Our target was phosphoribosyl-ATP pyrophosphatase, an enzyme of histidine biosynthesis, from Pseudomonas savastanoi pv. phaseolicola. The site was a helical surface bearing acidic residues, lysines and several aromatic rings, and the binder was a nanobody, numbered here sequentially along its chain.

The target sequence: MTDTLSRLAEVLESRKDAAADSSYVASLYHKGLNKILEKLGEESIETIIAAKDAAVSGDCSDVIYETADLWFHSMVMLAALGQHPQAVLDELDRRFGLSGHAEKAARTAE

The starting nanobody: QVQLVESGGGLAKPGGSLRLSCVATGTIRKISDMGWYRQAPGKDRELVAEISKLRRTTYADSVKGRFTISRDDAKNAVYLQMSDLKSEDTAVYYCNIQAQLPNRPKIGFDDYWGQGTRVTVSS

Here is the predicted structure of the unmutated complex.
Amino acid sequence: MTDTLSRLAEVLESRKDAAADSSYVASLYHKGLNKILEKLGEESIETIIAAKDAAVSGDCSDVIYETADLWFHSMVMLAALGQHPQAVLDELDRRFGLSGHAEKAARTAE
Amino acid sequence: QVQLVESGGGLAKPGGSLRLSCVATGTIRKISDMGWYRQAPGKDRELVAEISKLRRTTYADSVKGRFTISRDDAKNAVYLQMSDLKSEDTAVYYCNIQAQLPNRPKIGFDDYWGQGTRVTVSS
Repeated sequence: MTDTLSRLAEVLESRKDAAADSSYVASLYHKGLNKILEKLGEESIETIIAAKDAAVSGDCSDVIYETADLWFHSMVMLAALGQHPQAVLDELDRRFGLSGHAEKAARTAE
Repeated sequence: QVQLVESGGGLAKPGGSLRLSCVATGTIRKISDMGWYRQAPGKDRELVAEISKLRRTTYADSVKGRFTISRDDAKNAVYLQMSDLKSEDTAVYYCNIQAQLPNRPKIGFDDYWGQGTRVTVSS
């Protein structure tokens, strides 16, 4: 996990016990999972729109911006469910390991 | 800088109507939720109505069916149509937006608040 993702995960965890009006994240935890999921859906749509605009303009700065908001809210969702973003990275690593083993096994069967 | 300008408050009789307006001015990257809160003397600030970017609305039980929130993203504005006003609606009403500003790195969104507009419902 990158240092940035680790730092963000620590911040998200620290906000679970904070007063609802102390930060945006604290307010999301107070409002609950359905509100967090609503925000995640909104950022997904905004990311799609930004990507379609970038395909026309050639400027991807808004795509990066909206993708960051999407990742952020995904991390809030995970934290609300008692999960850490490292669990997602571990799943992706597992898939890379399976692909490597399958490729190596295919070569040795010859 | 971001500035929220509220208008439309004032004195009303029971059963009357008022329309509150709030316009956010300044350089704003992105607005998420917009809403109205109120605070009566001696009480805590409470949510009145909230509207999401995709127009999902939430109302306090005490105003449901009487108040309608709406937003105009082209104007960065949020509105509260208040109908069938009751003395219990007397309060200072505050506009709230959740926003991101250019060149101000923050995790998530920040809350921005208006100065409040007074609504008084009495005979």

Every structure and binding effect I describe was computed rather than measured, so however plausible, each remains a prediction.

At the outset, the binder's R29, K30 and Q100 faced the target's Y65 and the acids E43, E46, D62, E66 and D69. Binder D33 and E50 paired with target lysines, while S32 hydrogen-bonded to target K39. In CDR2, S52 and L54 met target E38 and E42, and in CDR3, Q98, I107 and F109 shared target L8, Y24 and F72. This design was our first incumbent, the best so far, on which the next variant was built.

We began with D33E, which was predicted to bind more loosely. Like aspartate, this CDR1 glutamate formed salt bridges with target K35 and K39 while lying near the like-charged E42. The contacts did not explain the loss, though the longer chain may have fitted less comfortably.

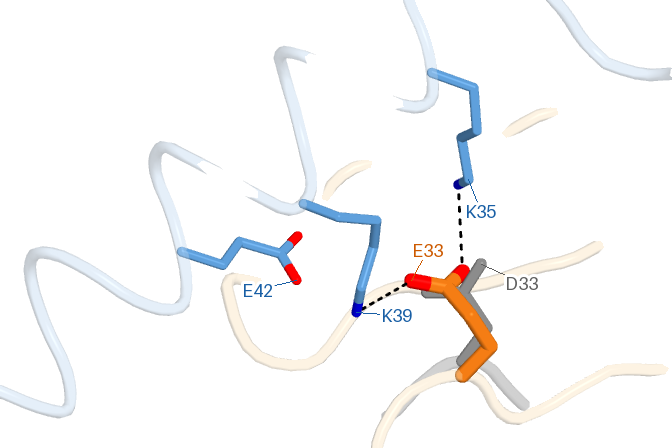
D33E beside target K35, K39 and E42, with the old side chain gray, the new one orange and target residues blue. In every panel, a dashed line is a polar contact in that particular model; some don't hold up in repeat predictions, and the text doesn't count them.

For R29W+L54K+Q98A, the computed effect was strongly unfavorable. No reliable pose emerged, so there were no new contacts to read. The substitutions removed the charge that paired with target D62, the leucine lying against E42 and most of a side chain resting on Y24; any could have mattered.

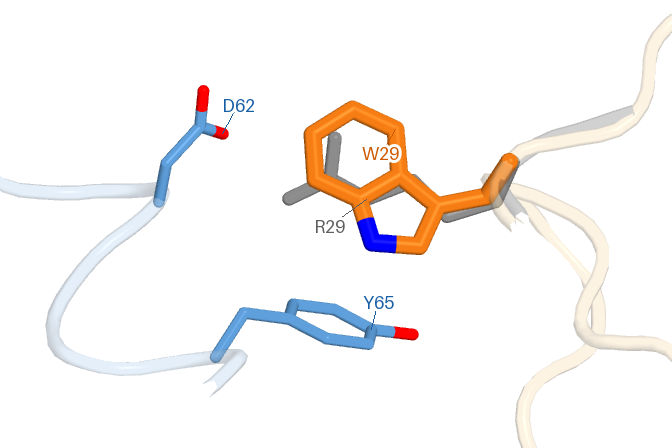
R29W with target D62 and Y65.

Then came D33E+L54G+G108A, and the prediction was weaker binding. Alanine in CDR3 settled against target Y24 and F72, which glycine had only grazed. But G54 gave up the packing on target E42, E33 lay near both E38 and E42, and binder Q100 lost hold of Y65.

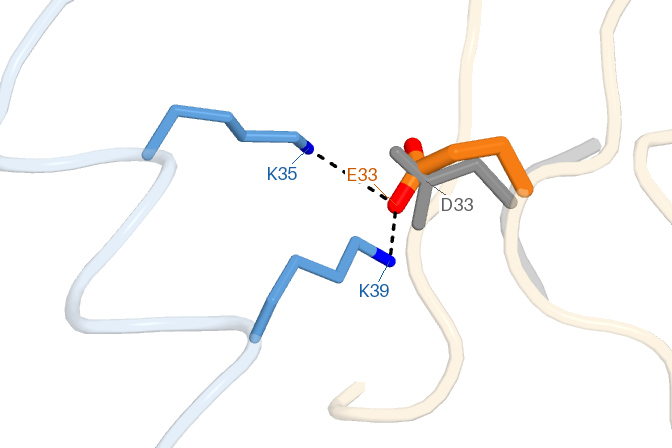
D33E with target K35 and K39.

The binder bearing D33L+S52Y+F109Y fell far short of the incumbent in the model. It could not be placed with confidence. Leucine could not pair with target K35 and K39, and tyrosine may have crowded the spot where serine had hydrogen-bonded to E38 and E42.

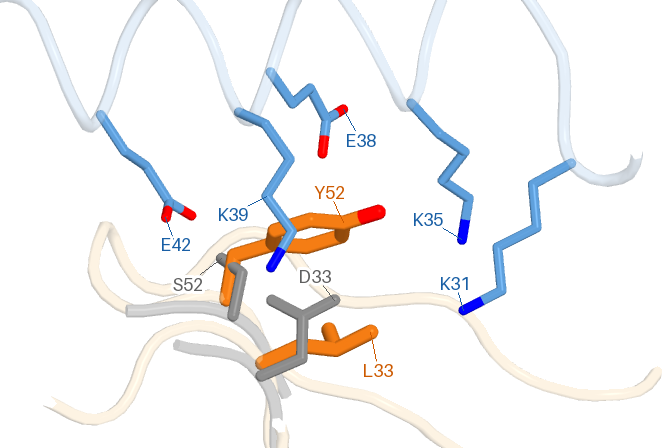
S52Y and D33L with target K35, E38, K39 and E42.

With S52D+L54H+I107R, the binder was expected to bind far less avidly. Again the pose was uncertain. Aspartate brought negative charge toward target E38 and E42, and arginine replaced a hydrophobic contact with L8 and F72, both plausible liabilities.

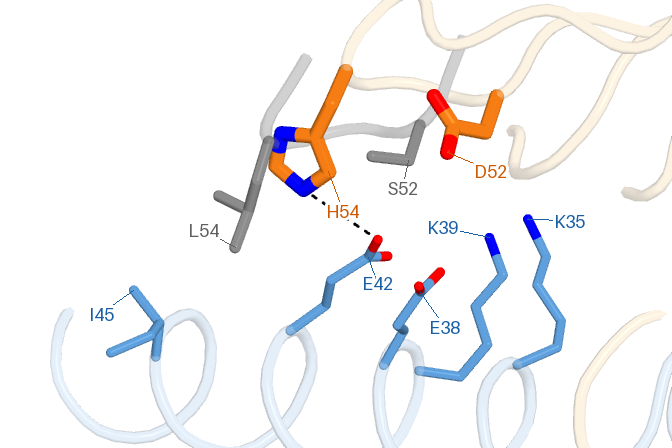
L54H and S52D with target E38, E42 and I45.

As for R29P+D33M, predicted binding was much looser, with no dependable pose. CDR1 had lost the charges that paired with target D62, K35 and K39, and proline may also have distorted the loop.

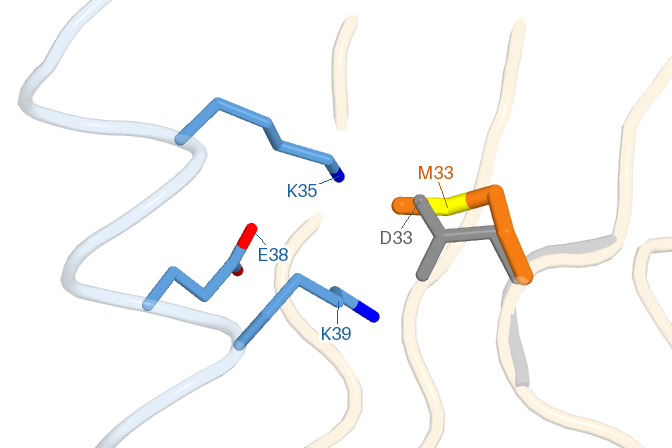
D33M laid onto the earlier design's pose, with target K35, E38 and K39.

The computed effect of S32T+K53R+R56T was favorable. Threonine 32 kept the hydrogen bond to target K39. In CDR2, R53 made a salt bridge with target E46, which lysine had scarcely reached, and T56 rested against E38. Binder R29 also picked up target E66, although Q100 lost its hydrogen bond to Y65. Arginine's reach was an appealing explanation, but no substitution was isolated. All were carried forward in the new incumbent.

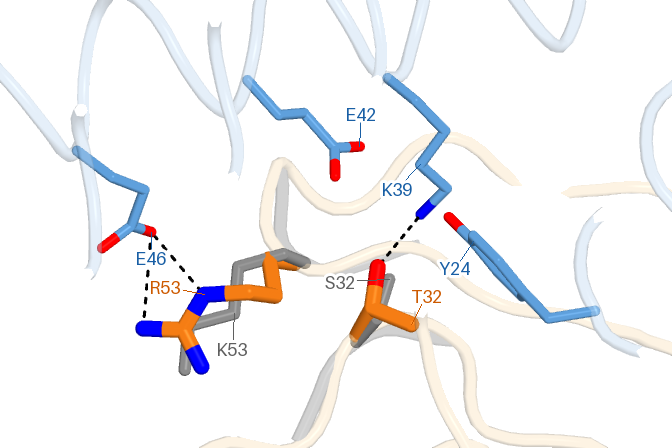
S32T and K53R with target K39, E42 and E46.

With T32S+Q98E, the story was weaker predicted binding. Serine still hydrogen-bonded to target K39, and glutamate stayed on Y24 while adding a salt bridge to K31. The contacts left the loss unexplained, a reminder that an extra ion pair need not help.

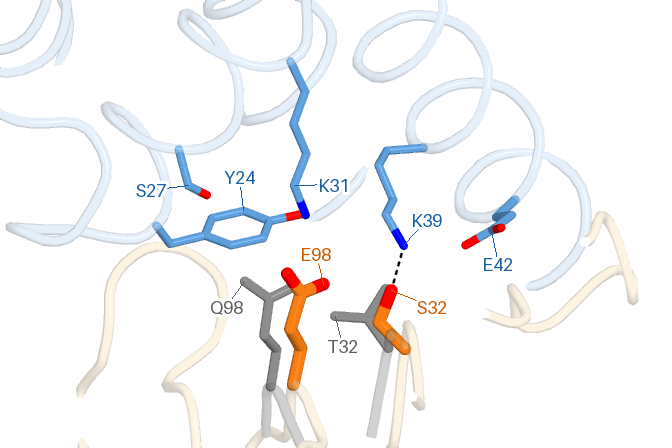
Q98E and T32S with target Y24, K31 and K39.

The binder bearing R29Y+D33I+G108S was predicted to underperform the incumbent by a wide margin, and its pose was unresolved. It had shed salt bridges to target D62, E66, K35 and K39, and put a polar serine near Y24 and F72.

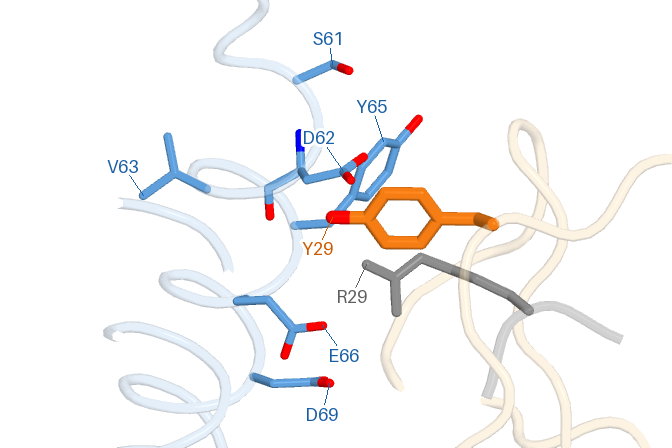
R29Y with target D62, Y65 and E66.

With R29Y+K30A, the model suggested less avid binding. Both new residues lay against target Y65, but their predecessors' salt bridges to E43, D62, E66 and D69 were gone. Binder R53 took up target E43 and E66, apparently without making up the difference. Since a pose survived here, R29Y alone probably did not explain the previous collapse.

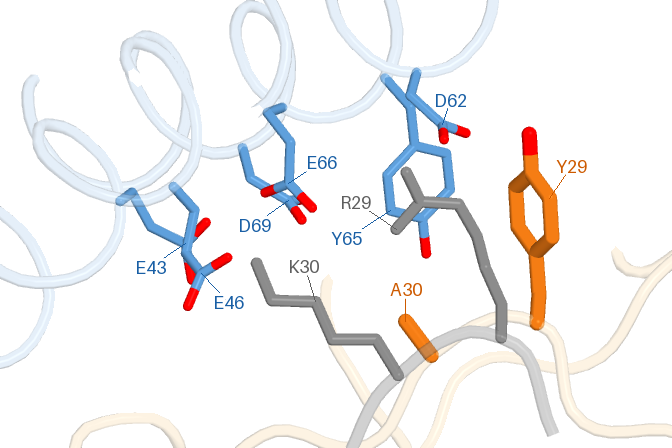
R29Y and K30A with target E43, D62, Y65, E66 and D69.

Turning to Q100R, we saw tighter predicted binding. The CDR3 glutamine had offered a hydrogen bond to target D69. Arginine made that a salt bridge, and also lay against Y65 and hydrogen-bonded to it, although binder R29 let go of target E66. A long, positive side chain evidently suited an aromatic ring beside an acid. This substitution stood alone, so it earned the credit and joined the incumbent.

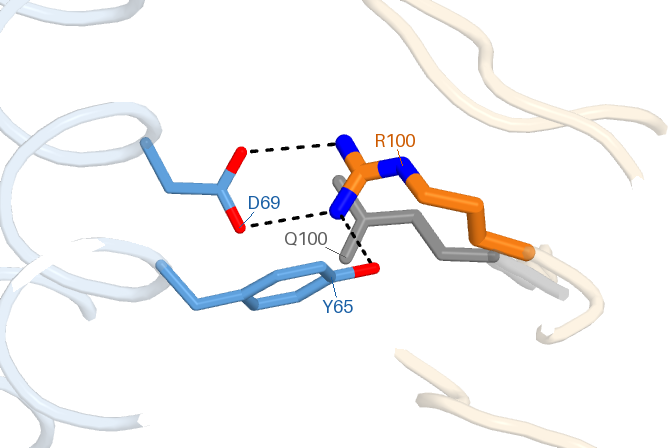
Q100R with target Y65 and D69.

For R29K+K30R+R53K, the calculated effect was sharply unfavorable. Every charge was conserved, and K29 and K53 still paired with target D62 and E46. However, R30 traded target D69 for E42, and binder S52 lost its hydrogen bond to E42, while T32 and T56 gained hydrogen bonds. Those shifts hardly explained so large a drop, but they suggested that side-chain shape mattered as well as charge.

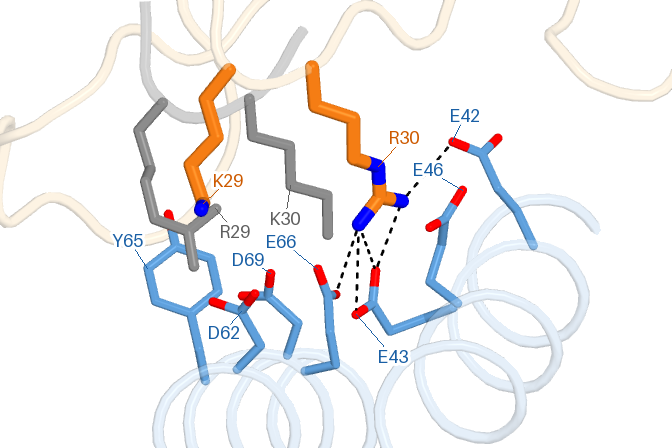
K30R and R29K with target E42, E43, D62, E66 and D69.

Next was S52K+I107R+F109L, for which the prediction was far weaker binding and no trustworthy pose. Lysine might have complemented target E38 and E42 but perhaps lacked room. Meanwhile, CDR3 put a charge toward target F72 and lost the ring that had rested on Y24.

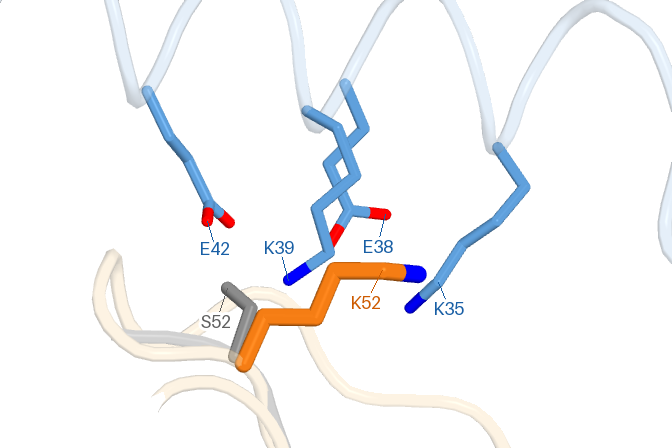
S52K laid onto the earlier design's pose, with target K35, E38, K39 and E42.

The binder bearing S52G+K106V outperformed the incumbent in the calculations. Glycine surrendered serine's hydrogen bonds to target E38 and E42 and only brushed the surface, while neither residue at CDR3 position 106 touched the target consistently. The contacts did not account for the gain, but those hydrogen bonds appeared dispensable. Both substitutions were carried forward.

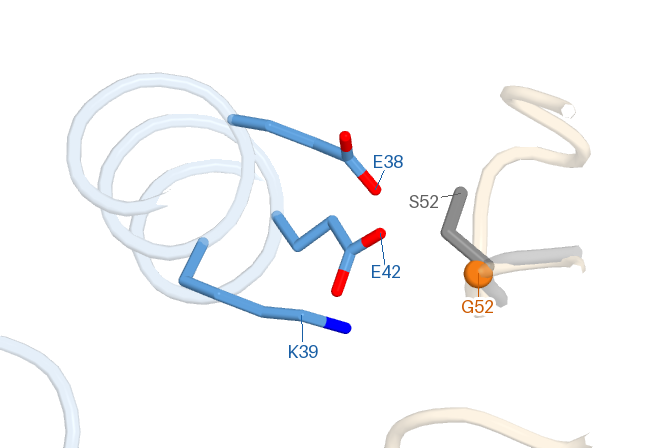
S52G with target E38, K39 and E42.

With R29F+R100Y, binding was expected to be much less avid. Phenylalanine lost the salt bridge to target D62 and made only glancing contact with Y65. Tyrosine kept a hydrogen bond to D69, but lost the ion pair and the hold on Y65. Aromatic rings seemed poor stand-ins for these arginines.

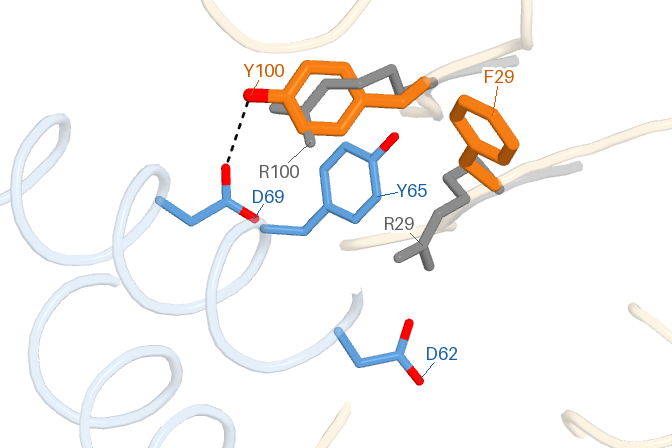
R100Y and R29F with target D62, Y65 and D69.

As for G52N+L54F+T56Q, it was predicted to bind much like the incumbent. Asparagine restored hydrogen bonds to target E38 and E42, and phenylalanine spread across E42, I45 and E46. In exchange, Q56 drew away from target E38, and the backbone of binder R53 lost its hydrogen bond to E42. Gains and losses may have canceled, and the incumbent stayed.

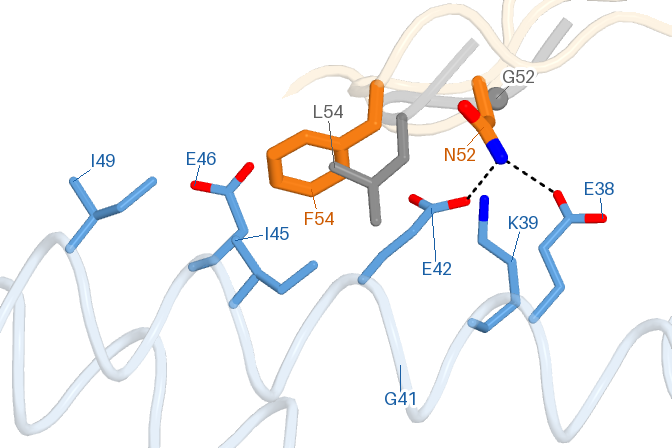
L54F and G52N with target E38, E42, I45 and E46.

The modelled effect of K30N+F109H was unfavorable. Histidine still lay on target Y24, but asparagine exchanged the salt bridges to E43, E66 and D69 for packing on Y65, which binder R100 lost. Binder R53 again took up target E43 and E66, yet the missing lysine charge remained the likeliest cause.

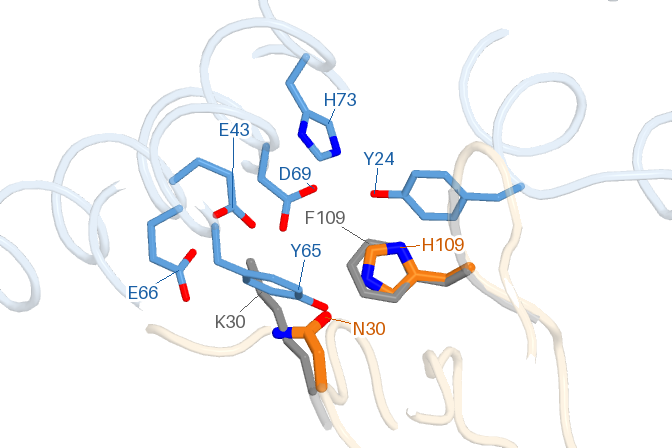
K30N and F109H with target Y24, E43, Y65, E66 and D69.

For K30N+T32Q+Q98H, the upshot was far weaker predicted binding. Glutamine hydrogen-bonded to target K39 and E43, and histidine kept the contact with Y24, but N30 only skimmed Y65, E66 and D69. The acidic cluster had again lost its lysine partner, though the other substitutions may have deepened the fall.

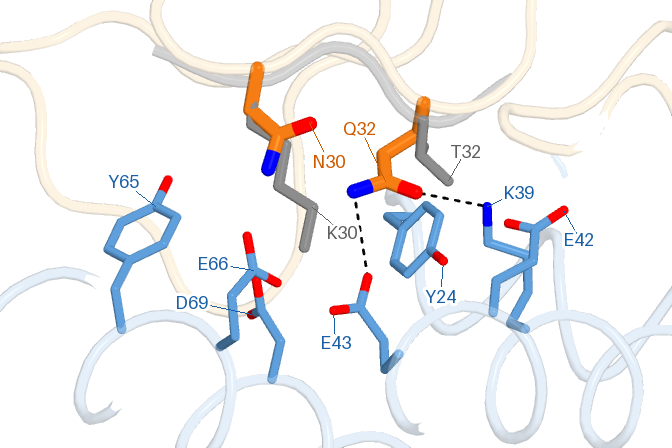
K30N and T32Q with target K39, E43, E66 and D69.

The binder bearing T56N performed about like the incumbent in the model. Asparagine stayed against target E38 and added hydrogen bonds to E38 and E42, while binder R53 lost its backbone hydrogen bond to E42. That looked like an even trade, and threonine was retained.

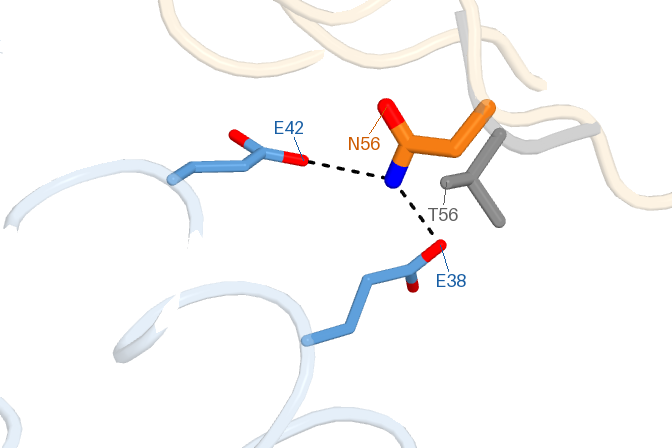
T56N with target E38 and E42.

The best design overall therefore carried S32T+S52G+K53R+R56T+Q100R+K106V. It had a confidently modelled interface and was predicted to bind far better than the starting nanobody.

Its sequence: QVQLVESGGGLAKPGGSLRLSCVATGTIRKITDMGWYRQAPGKDRELVAEIGRLRTTTYADSVKGRFTISRDDAKNAVYLQMSDLKSEDTAVYYCNIQARLPNRPVIGFDDYWGQGTRVTVSS

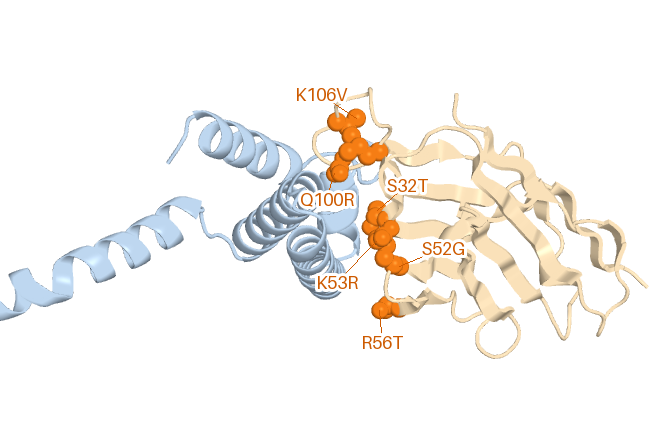
The final complex, with the target pale blue, the binder pale orange and side chains differing from the start as orange spheres.

So what did this target want? Above all, the predictions favored positive side chains facing its acids: binder R29 for target D62, K30 for E43, E66 and D69, R53 for E46, and R100 for D69 and the neighboring Y65. The evidence was cleanest for R100. Opposite target K31, K35 and K39, they favored a short aspartate at binder position 33, supported by T32 and the untested E50.

Near target E38 and E42, the predictions accommodated glycine or compact, neutral polar residues at binder positions 52 and 56, with a hydrophobic side chain at 54. Extra hydrogen bonds there brought no clear benefit. Binder Q98, I107 and F109 remained the preferred cover for target Y24 and F72.

The predictions argued against neutralizing binder positions 29, 30 or 33, lengthening D33, putting bulk or charge at 52, placing arginine at 107, or treating lysine and arginine as interchangeable. Most of those warnings came from combined substitutions, so they applied more firmly to the combinations than to any single residue.